# Side-chain swaps in a nanobody against 4a-hydroxytetrahydrobiopterin dehydratase

A lone tryptophan marks the site on the target, a 4a-hydroxytetrahydrobiopterin dehydratase from Planctomycetota. It lies in an acidic loop that follows a short helix. All structures and binding outcomes here come from computational prediction, with nothing measured.

Target sequence: MTERKRCKPCEGGVPKLTPAEAVEQGKETPLWEIDDESLAITRTFKCNRFTDAVELINKIAEIAEDQGHHPDLHLTGYRNLKVLLTTHAISGLSENDFIVAGDIDRVCGS

Starting nanobody: QVQLVESGGGLVQAGGSLRLSCAASGSDIRRSIVGWYRQAPGKQRELVAAIYIYGGTVYADSVKGRFTLSRDNAKNTVYLQMNSLKPEDTAVYYCNVYDGEDYWGQGTQVTVSS

Computed backbone of the complex, before any changes:
Amino acid sequence: MTERKRCKPCEGGVPKLTPAEAVEQGKETPLWEIDDESLAITRTFKCNRFTDAVELINKIAEIAEDQGHHPDLHLTGYRNLKVLLTTHAISGLSENDFIVAGDIDRVCGS
Amino acid sequence: QVQLVESGGGLVQAGGSLRLSCAASGSDIRRSIVGWYRQAPGKQRELVAAIYIYGGTVYADSVKGRFTLSRDNAKNTVYLQMNSLKPEDTAVYYCNVYDGEDYWGQGTQVTVSS
């Protein structure tokens, strides 16, 4: 069983990932899109029902509390869940964003 | 197996434009991270641009605003439009496809004269 990565506190003044570093990290989470400025990653889930989307939100919430690193969750159109990860303390991407993205991917089985 | 065929390189004067193409076979670029890297003599290979599965793009700061990465899913082909070329863009350009493993093209030479 592969050891799960753990998020670490990220203080201001620590440099955000460069575009090249984000691309390399993103190879582990290929279903997540990086934004035009390389400051955030997103993945959108089109669920079948509203309750399926809420169930996914609850699974993501468990991951976020356990890791101490929380995404933005945007539920619209009753079943479209957009998950956005960024590290506000550094106004950009950190390894934590990709760790949580990986945990979310594992819960979704994709 | 996976093959990447690059084309479109050549010699161009500063300020000019080139369009690089990378035709993929054996891998579906719709399900891959695809992009371009370059390597100048005596330097390490560096990212130029990449496009993610759902269309998000990443550009190196040195090319942002001048280069545009696109793909044609029907042709399984990736393009790099290079405008306002500078001598420092001179390098061998490599197509990259990642589908769980990295695949690289043979490289195409781009030379920008002063």
């Amino acid at each position: 069983m592969t050891e799960r990565k753990r998020c670490k506190p990220c203080e201001g003044g620590v440099p955000k990932l460069t575009p090249a570093e984000a691309v390399e990290q993103g190879k582990e989470t290929p279903l997540w899109e990086i934004d035009d400025e390389s400051l955030a990653i997103t993945r959108t889930f089109k669920c079948n029902r509203f309750t399926d989307a809420v169930e996914l939100i609850n699974k993501i919430a468990e991951i976020a509390e356990d890791q101490g690193h929380h995404p933005d969750l945007h539920l619209t159109g009753y079943r479209n869940l957009k998950v956005l990860l960024t590290t506000h303390a550094i106004s950009g991407l950190s390894e934590n964003d990709f760790i949580v993205a990986g945990d979310i991917d594992r819960v979704c089985g994709s | 197996q996976v093959q990447l065929v690059e084309s479109g390189g050549g010699l161009v004067q500063a300020g000019g434009s080139l369009r690089l193409s990378c035709a993929a076979s054996g891998s579906d670029i719709r399900r891959s991270i695809v992009g371009w890297y370059r390597q100048a003599p005596g330097k390490q290979r560096e990212l130029v641009a990449a496009i993610y599965i759902y269309g998000g793009t990443v550009y190196a700061d040195s090319v942002k605003g001048r280069f545009t990465l696109s793909r044609d899913n029907a042709k399984n082909t990736v393009y790099l439009q290079m405008n306002s070329l500078k001598p420092e863009d001179t390098a061998v350009y490599y197509c990259n496809v990642y589908d769980g493993e990295d695949y690289w093209g043979q490289g195409t030479q781009v030379t920008v004269s002063s």

Numbering is sequential along each chain, with no antibody scheme applied. Every swap is in the binder. Each candidate is built on and compared with the baseline, the best design so far, and its swaps carry forward only if it improves on that design.

## 1. G56R and Y59F

In CDR2, Gly56 hydrogen-bonds through its backbone to target Glu33, and Tyr59 grazes target Pro19. Making G56R and Y59F within the binding region is predicted to disfavor binding. No reliable pose emerges. Arginine could complement the acidic loop, but this turn may need glycine's flexibility.

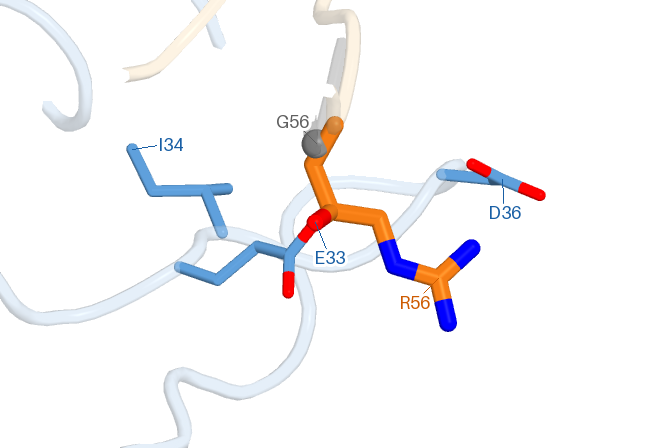
G56R beside target Glu33, Ile34 and Asp36, with the old side chain gray, the new one orange and target residues blue. The close-ups each come from a single predicted structure, whose polar contacts are dashed; a bond that most other predictions lack is treated as absent in the text.

## 2. Y54D and V58I

Tyr54 rests on target Leu31, while Val58 meets target Pro19, Val23 and Ile34. The Y54D/V58I form is predicted to grip the target far less tightly. Its placement is uncertain. Aspartate brings negative charge toward an acidic loop and isoleucine may crowd the hydrophobic patch, so either could be responsible.

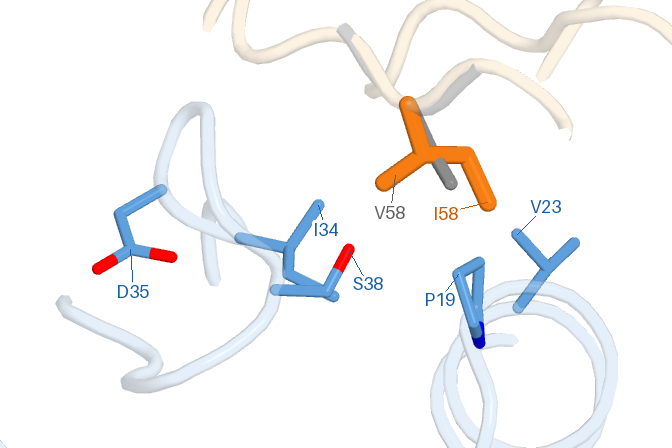
V58I laid onto the baseline pose, near target Pro19, Val23 and Ile34.

## 3. Y52H and G55Y

Tyr52 lies against target Val23, Gly26 and Ile34 and hydrogen-bonds to the backbone of target Ala22. Gly55 brushes target Glu33. Together, Y52H and G55Y are expected to make the nanobody bind far worse. No dependable complex is found. The smaller, more polar histidine may cover the patch poorly, and tyrosine may strain the turn.

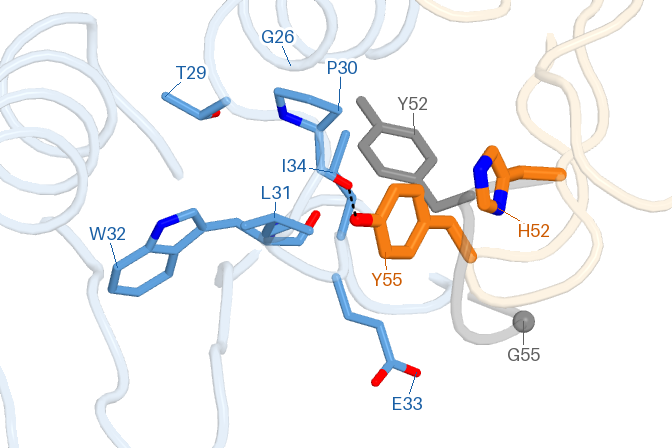
Y52H and G55Y with target Gly26, Trp32, Glu33 and Ile34.

## 4. R30S, Y52F and E101R

Arg30 in CDR1 and Glu101 in CDR3 have no lasting target contact, while Tyr52 occupies the patch around target Val23. When R30S, Y52F and E101R are modeled, the complex is greatly stabilized, and this candidate becomes the baseline.

Phe52 gives up the hydrogen bond but keeps target Val23, Gly26 and Ile34, and framework Tyr37 gains a hydrogen bond to target Glu24. Ser30 and Arg101 remain out of contact. A hydroxyl can be costly to bury, and Arg101 might help at long range near an acidic surface, but no swap can be credited alone.

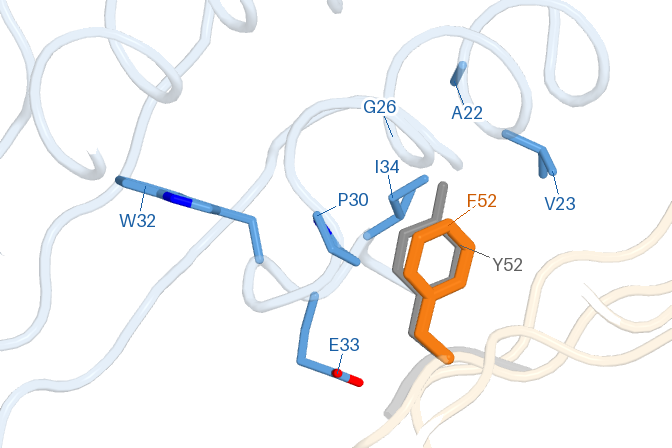
Y52F among target Ala22, Val23, Gly26 and Ile34.

## 5. T57L and Y98F

Thr57 skims target Ile34, Asp35 and Asp36, and Tyr98 in CDR3 leans on target Lys27. The T57L/Y98F pair is predicted to favor binding and joins the baseline.

Both new residues keep the old contacts, and the backbone of Gly55 gains a hydrogen bond to target Glu33. Phenylalanine presumably suffices against the lysine's hydrocarbon stem. The turn may also settle better, though the contacts do not show which swap matters.

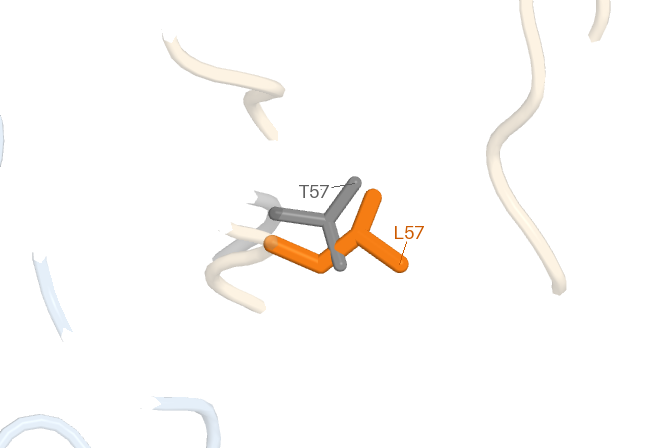
T57L, with no target residue close enough to be drawn.

## 6. F52K, G55Y and F98E

Phe52 covers target Val23, Gly26 and Ile34, Gly55 bonds to target Glu33, and Phe98 lies along target Lys27. The F52K/G55Y/F98E form has a far weaker predicted grip. The model cannot place it with confidence. Although glutamate could pair with the lysine, trading two rings for charges probably sacrifices too much nonpolar contact.

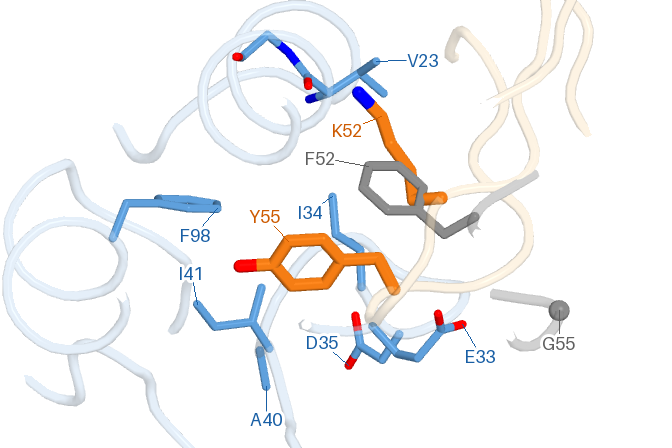
F52K and G55Y laid onto the baseline pose, near target Val23, Glu33 and Ile34.

## 7. Y54R, L57T and G100L

In the current baseline, Tyr54 rests on target Glu33 and bonds to it through the backbone. Leu57 grazes target Ile34 to Asp36, and Gly100 has no steady partner. With Y54R, L57T and G100L, the nanobody is expected to bind about the same, so the baseline stays.

Arg54 keeps both contacts, Thr57 stays peripheral and Leu100 stays unengaged. Binder Tyr37 gains a hydrogen bond to target Lys27, and binder Leu47 reaches target Pro19. However, binder Asp102 nears the like-charged target Glu24, and binder Lys64 loses its bond to the backbone of target Asp36. These shifts may cancel.

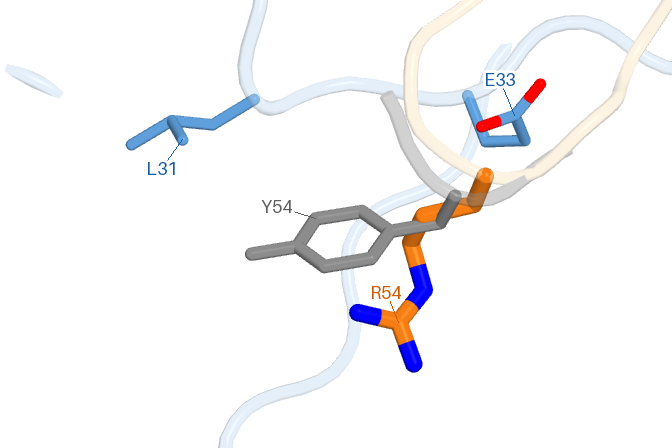
Y54R beside target Leu31 and Glu33.

## 8. F52Y, Y54R and R101Y

Phe52 fills the hydrophobic patch, Tyr54 meets target Glu33, and Arg101 makes no steady contact. Modeling F52Y, Y54R and R101Y greatly destabilizes the complex.

Tyr52 regains the bond to target Ala22 and adds contact with target Glu33, while binder Lys64 loses target Asp36. Arg54 keeps its position's contacts and Tyr101 makes none. Since candidate 7 tolerates Arg54, the restored hydroxyl or the loss of Arg101 is the likelier cause, but contacts alone do not explain the drop.

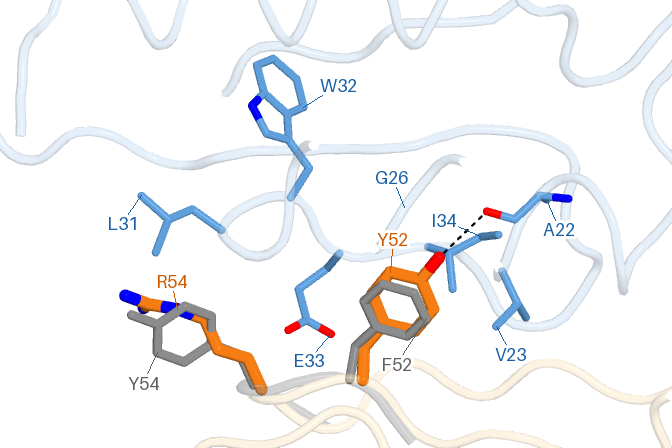
F52Y and Y54R with target Ala22, Val23, Leu31 and Glu33.

## 9. I33L, A50L and G55R

Ile33 in CDR1 touches target Lys27 and Pro30, Ala50 faces target Val23, and Gly55 bonds to target Glu33. Introducing I33L, A50L and G55R is predicted to strongly disfavor binding. No trustworthy pose results. Leucine may overfill the space at position 50, though reshaping position 33 or stiffening the turn could also contribute.

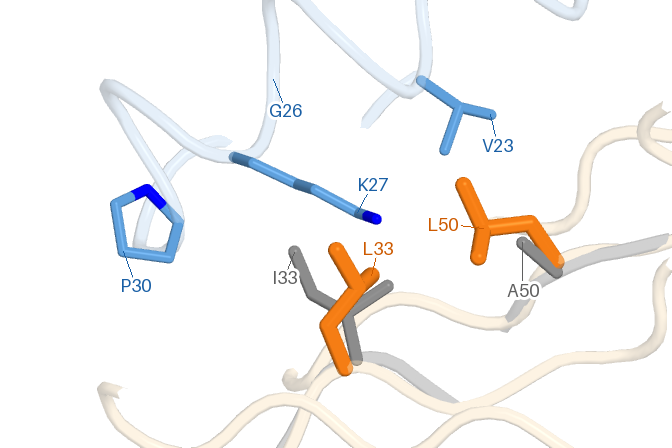
I33L and A50L laid onto the baseline pose, facing target Val23, Lys27 and Pro30.

## 10. F52Y, I53A and L57K

Phe52 spans target Val23, Gly26 and Ile34, Ile53 sits on target Pro30, and Leu57 skirts the acidic loop. The F52Y/I53A/L57K form is predicted to hold the target far less tightly.

Tyr52 now meets only target Glu33 and Ile34, and Ala53 leaves Pro30 to graze Glu33. Lys57 gains a backbone hydrogen bond to target Asp36, but binder Ile33, Gly55 and Lys64 each lose a contact. The binder appears to slip away from the helix.

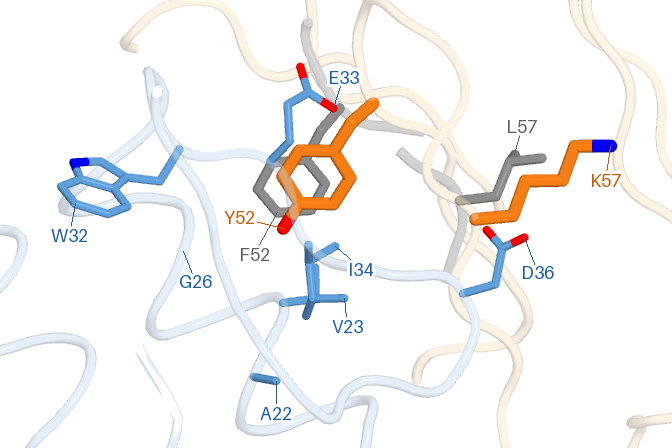
F52Y and L57K with target Val23, Gly26, Ile34 and Asp36.

## 11. A50I, V58A and F98N

Ala50 and Val58 both touch target Val23, with Val58 also reaching Pro19 and Ile34. Phe98 lies on target Lys27. Combined, A50I, V58A and F98N make the computed binding far worse. The docking is unresolved. Added bulk at position 50 probably cannot replace that removed at 58, and asparagine offers the lysine little nonpolar surface.

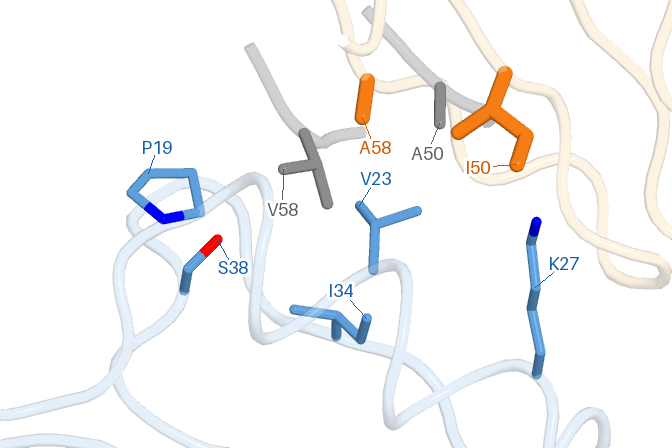
V58A and A50I near target Pro19, Val23, Lys27 and Ile34.

## 12. F52L, G56T and L57M

Phe52 covers the hydrophobic patch, Gly56 bonds to target Glu33, and Leu57 lightly touches the loop beyond. With F52L, G56T and L57M, the modeled complex is much less stable.

Leu52 keeps target Val23 and Ile34 but loses Gly26, Thr56 loses the hydrogen bond, and Met57 makes no steady contact. Binder Ile33 and Ala50 also lose their packing. A flat ring may fit over the target's glycine better than a branched chain, and threonine may distort the turn.

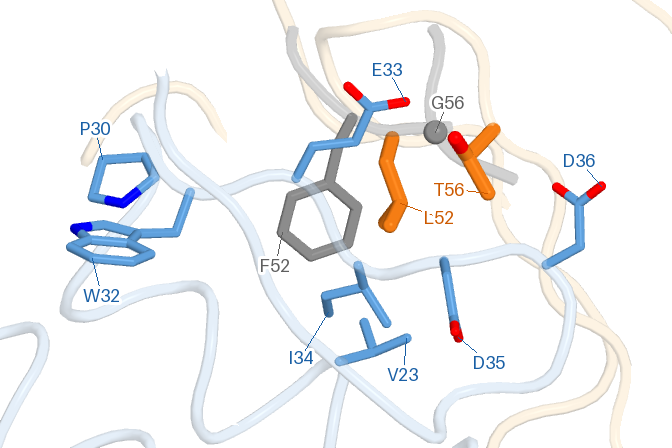
F52L and G56T with target Val23, Glu33 and Ile34.

## 13. G55R, V58Y and N96D

Gly55 bonds to target Glu33, Val58 nestles among target Pro19, Val23 and Ile34, and Asn96 in CDR3 brushes target Lys27. The G55R/V58Y/N96D combination is computed to strongly disfavor binding. Its pose is unreliable. Tyrosine may be too large for valine's niche, and any attraction from the new charges seems insufficient.

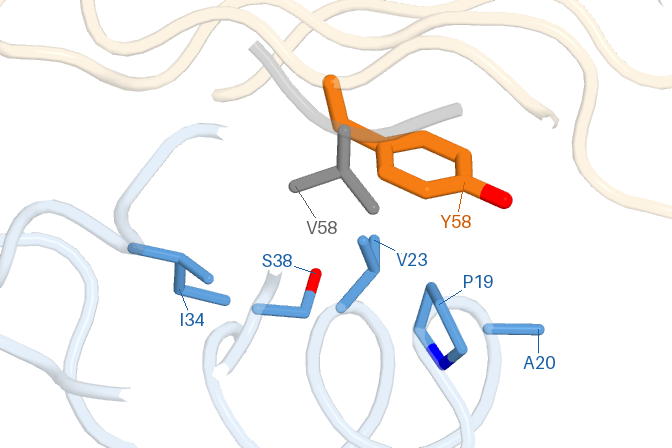
V58Y near target Pro19, Val23 and Ile34.

## 14. F52M and D102Q

Phe52 lies over target Val23, Gly26 and Ile34, and Asp102 in CDR3 forms a salt bridge with target Lys27. The F52M/D102Q form is expected to grip far less tightly. No clear binding mode appears. Methionine lacks a rigid, flat face and glutamine cannot form a salt bridge, so both losses may count.

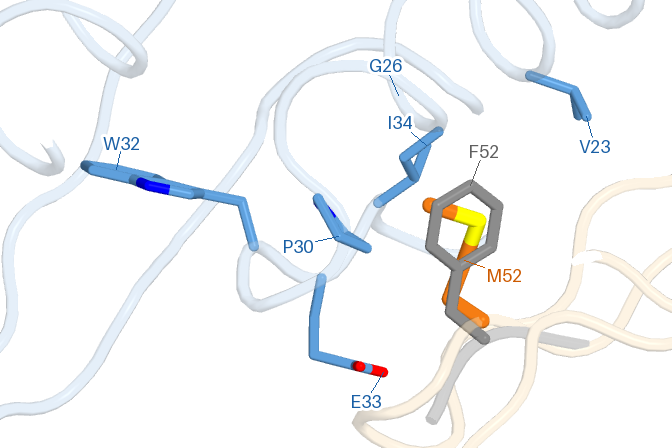
F52M laid onto the baseline pose, over target Val23, Gly26 and Ile34.

## 15. F52P and L57F

Phe52 sits centrally on the hydrophobic patch, while Leu57 only skims target Ile34 to Asp36. F52P with L57F makes the nanobody a far worse predicted binder. Its position on the target is undetermined. Proline probably leaves the patch uncovered and constrains the CDR2 backbone, though Phe57 is not tested separately.

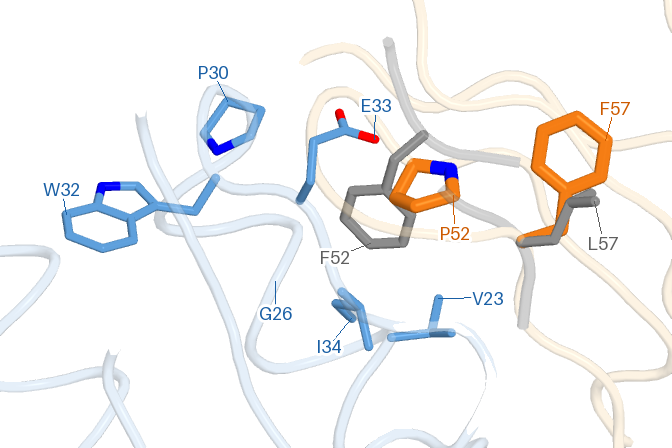
F52P and L57F laid onto the baseline pose, near target Val23, Gly26 and Ile34.

## 16. F52K, I53V and G55N

Phe52 contacts target Val23, Gly26 and Ile34, Ile53 contacts target Pro30, and Gly55 bonds to target Glu33. When F52K, I53V and G55N are modeled, the complex is sharply destabilized. No convincing arrangement is found. As in candidate 6, lysine on a nonpolar patch is a plausible cause, again accompanied by the loss of Gly55.

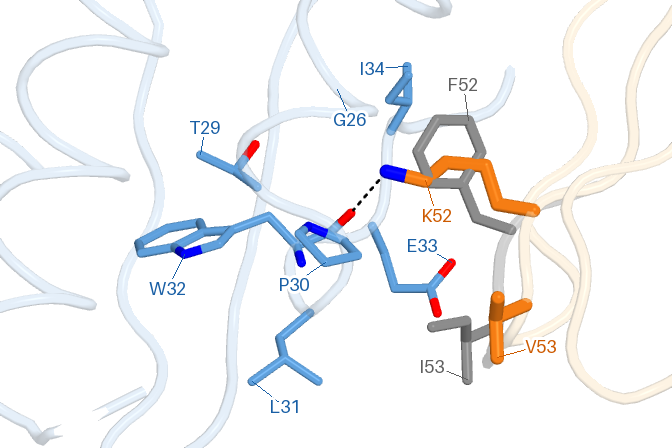
F52K and I53V with target Gly26, Pro30 and Ile34.

## 17. I53Y and G56D

Ile53 rests against target Pro30, and Gly56 makes its backbone bond to target Glu33. Placing I53Y and G56D in CDR2 is predicted to weigh heavily against binding.

Tyr53 finds no steady partner. Asp56 hydrogen-bonds to the backbone of target Ile34 but presses against the like-charged Glu33. Binder Tyr54 and Gly55 lose their bonds to that glutamate, and binder Ile33 loses target Pro30. Repulsion probably compounds the cost of replacing glycine.

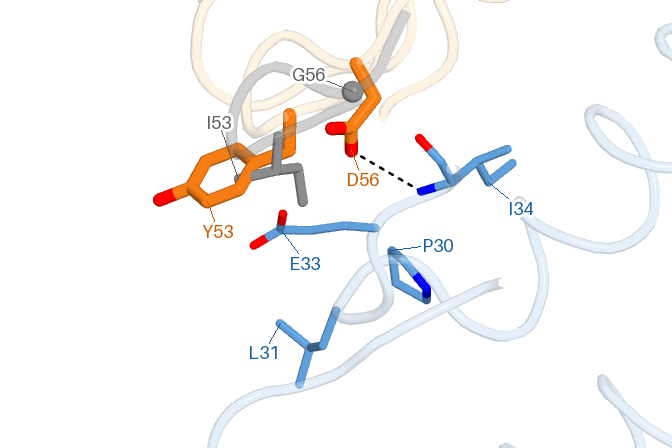
G56D and I53Y beside target Pro30, Glu33 and Ile34.

## 18. A50S, G55L and V58I

Ala50 touches target Val23, Gly55 bonds to target Glu33, and Val58 meets target Pro19, Val23 and Ile34. The A50S/G55L/V58I form has a much looser computed grip. Its orientation remains in doubt. Serine adds polarity at a nonpolar contact, while the other swaps add bulk where space may be limited.

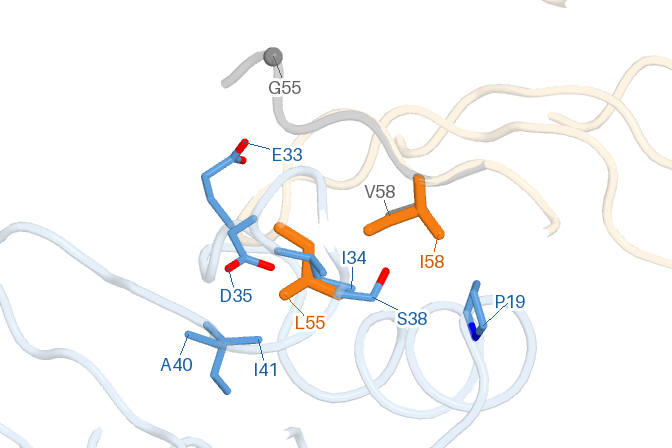
V58I and G55L laid onto the baseline pose, near target Pro19, Glu33 and Ile34.

## The final design and what the target favors

Candidate 5 is the best overall, carrying R30S, Y52F, T57L, Y98F and E101R. It is predicted to bind far better than the starting nanobody, with a confidently modeled interface.

Final sequence: QVQLVESGGGLVQAGGSLRLSCAASGSDISRSIVGWYRQAPGKQRELVAAIFIYGGLVYADSVKGRFTLSRDNAKNTVYLQMNSLKPEDTAVYYCNVFDGRDYWGQGTQVTVSS

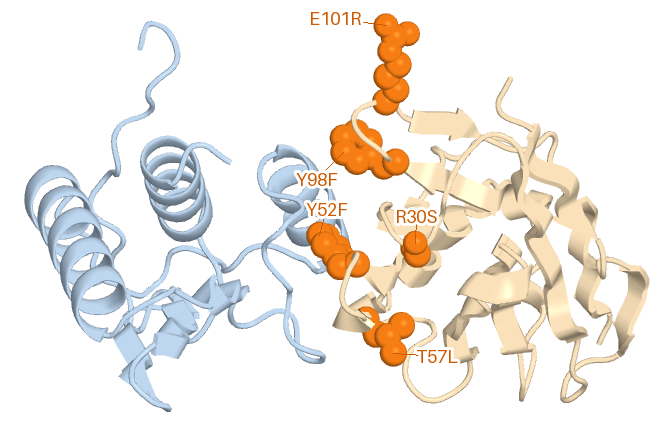
The final complex, with the target pale blue, the binder pale orange and side chains changed from the start as orange spheres.

The predictions favor a close nonpolar fit over target Pro19, Val23, Gly26 and Ile34, supplied by phenylalanine at binder position 52 and compact Ala50 and Val58. Binder Ile33 and Ile53 cover target Pro30, and framework Leu47 meets target Ala20. Target Lys27 suits nonpolar contact from Ile33 and Phe98, paired with the negative charge of Asp102.

Target Glu33 is held by the backbone of binder residues 54 to 56, where the predictions favor keeping both glycines. Binder Tyr37 and Lys64 add hydrogen bonds to target Glu24 and the backbone of Asp36. Positions 54, 57 and 100 tolerate some variation.

The models argue against replacing Phe52, resizing positions 50, 53 or 58, adding side chains at 55 or 56, and placing acids near target Glu33. Because every candidate combines swaps, each of these preferences is an inference.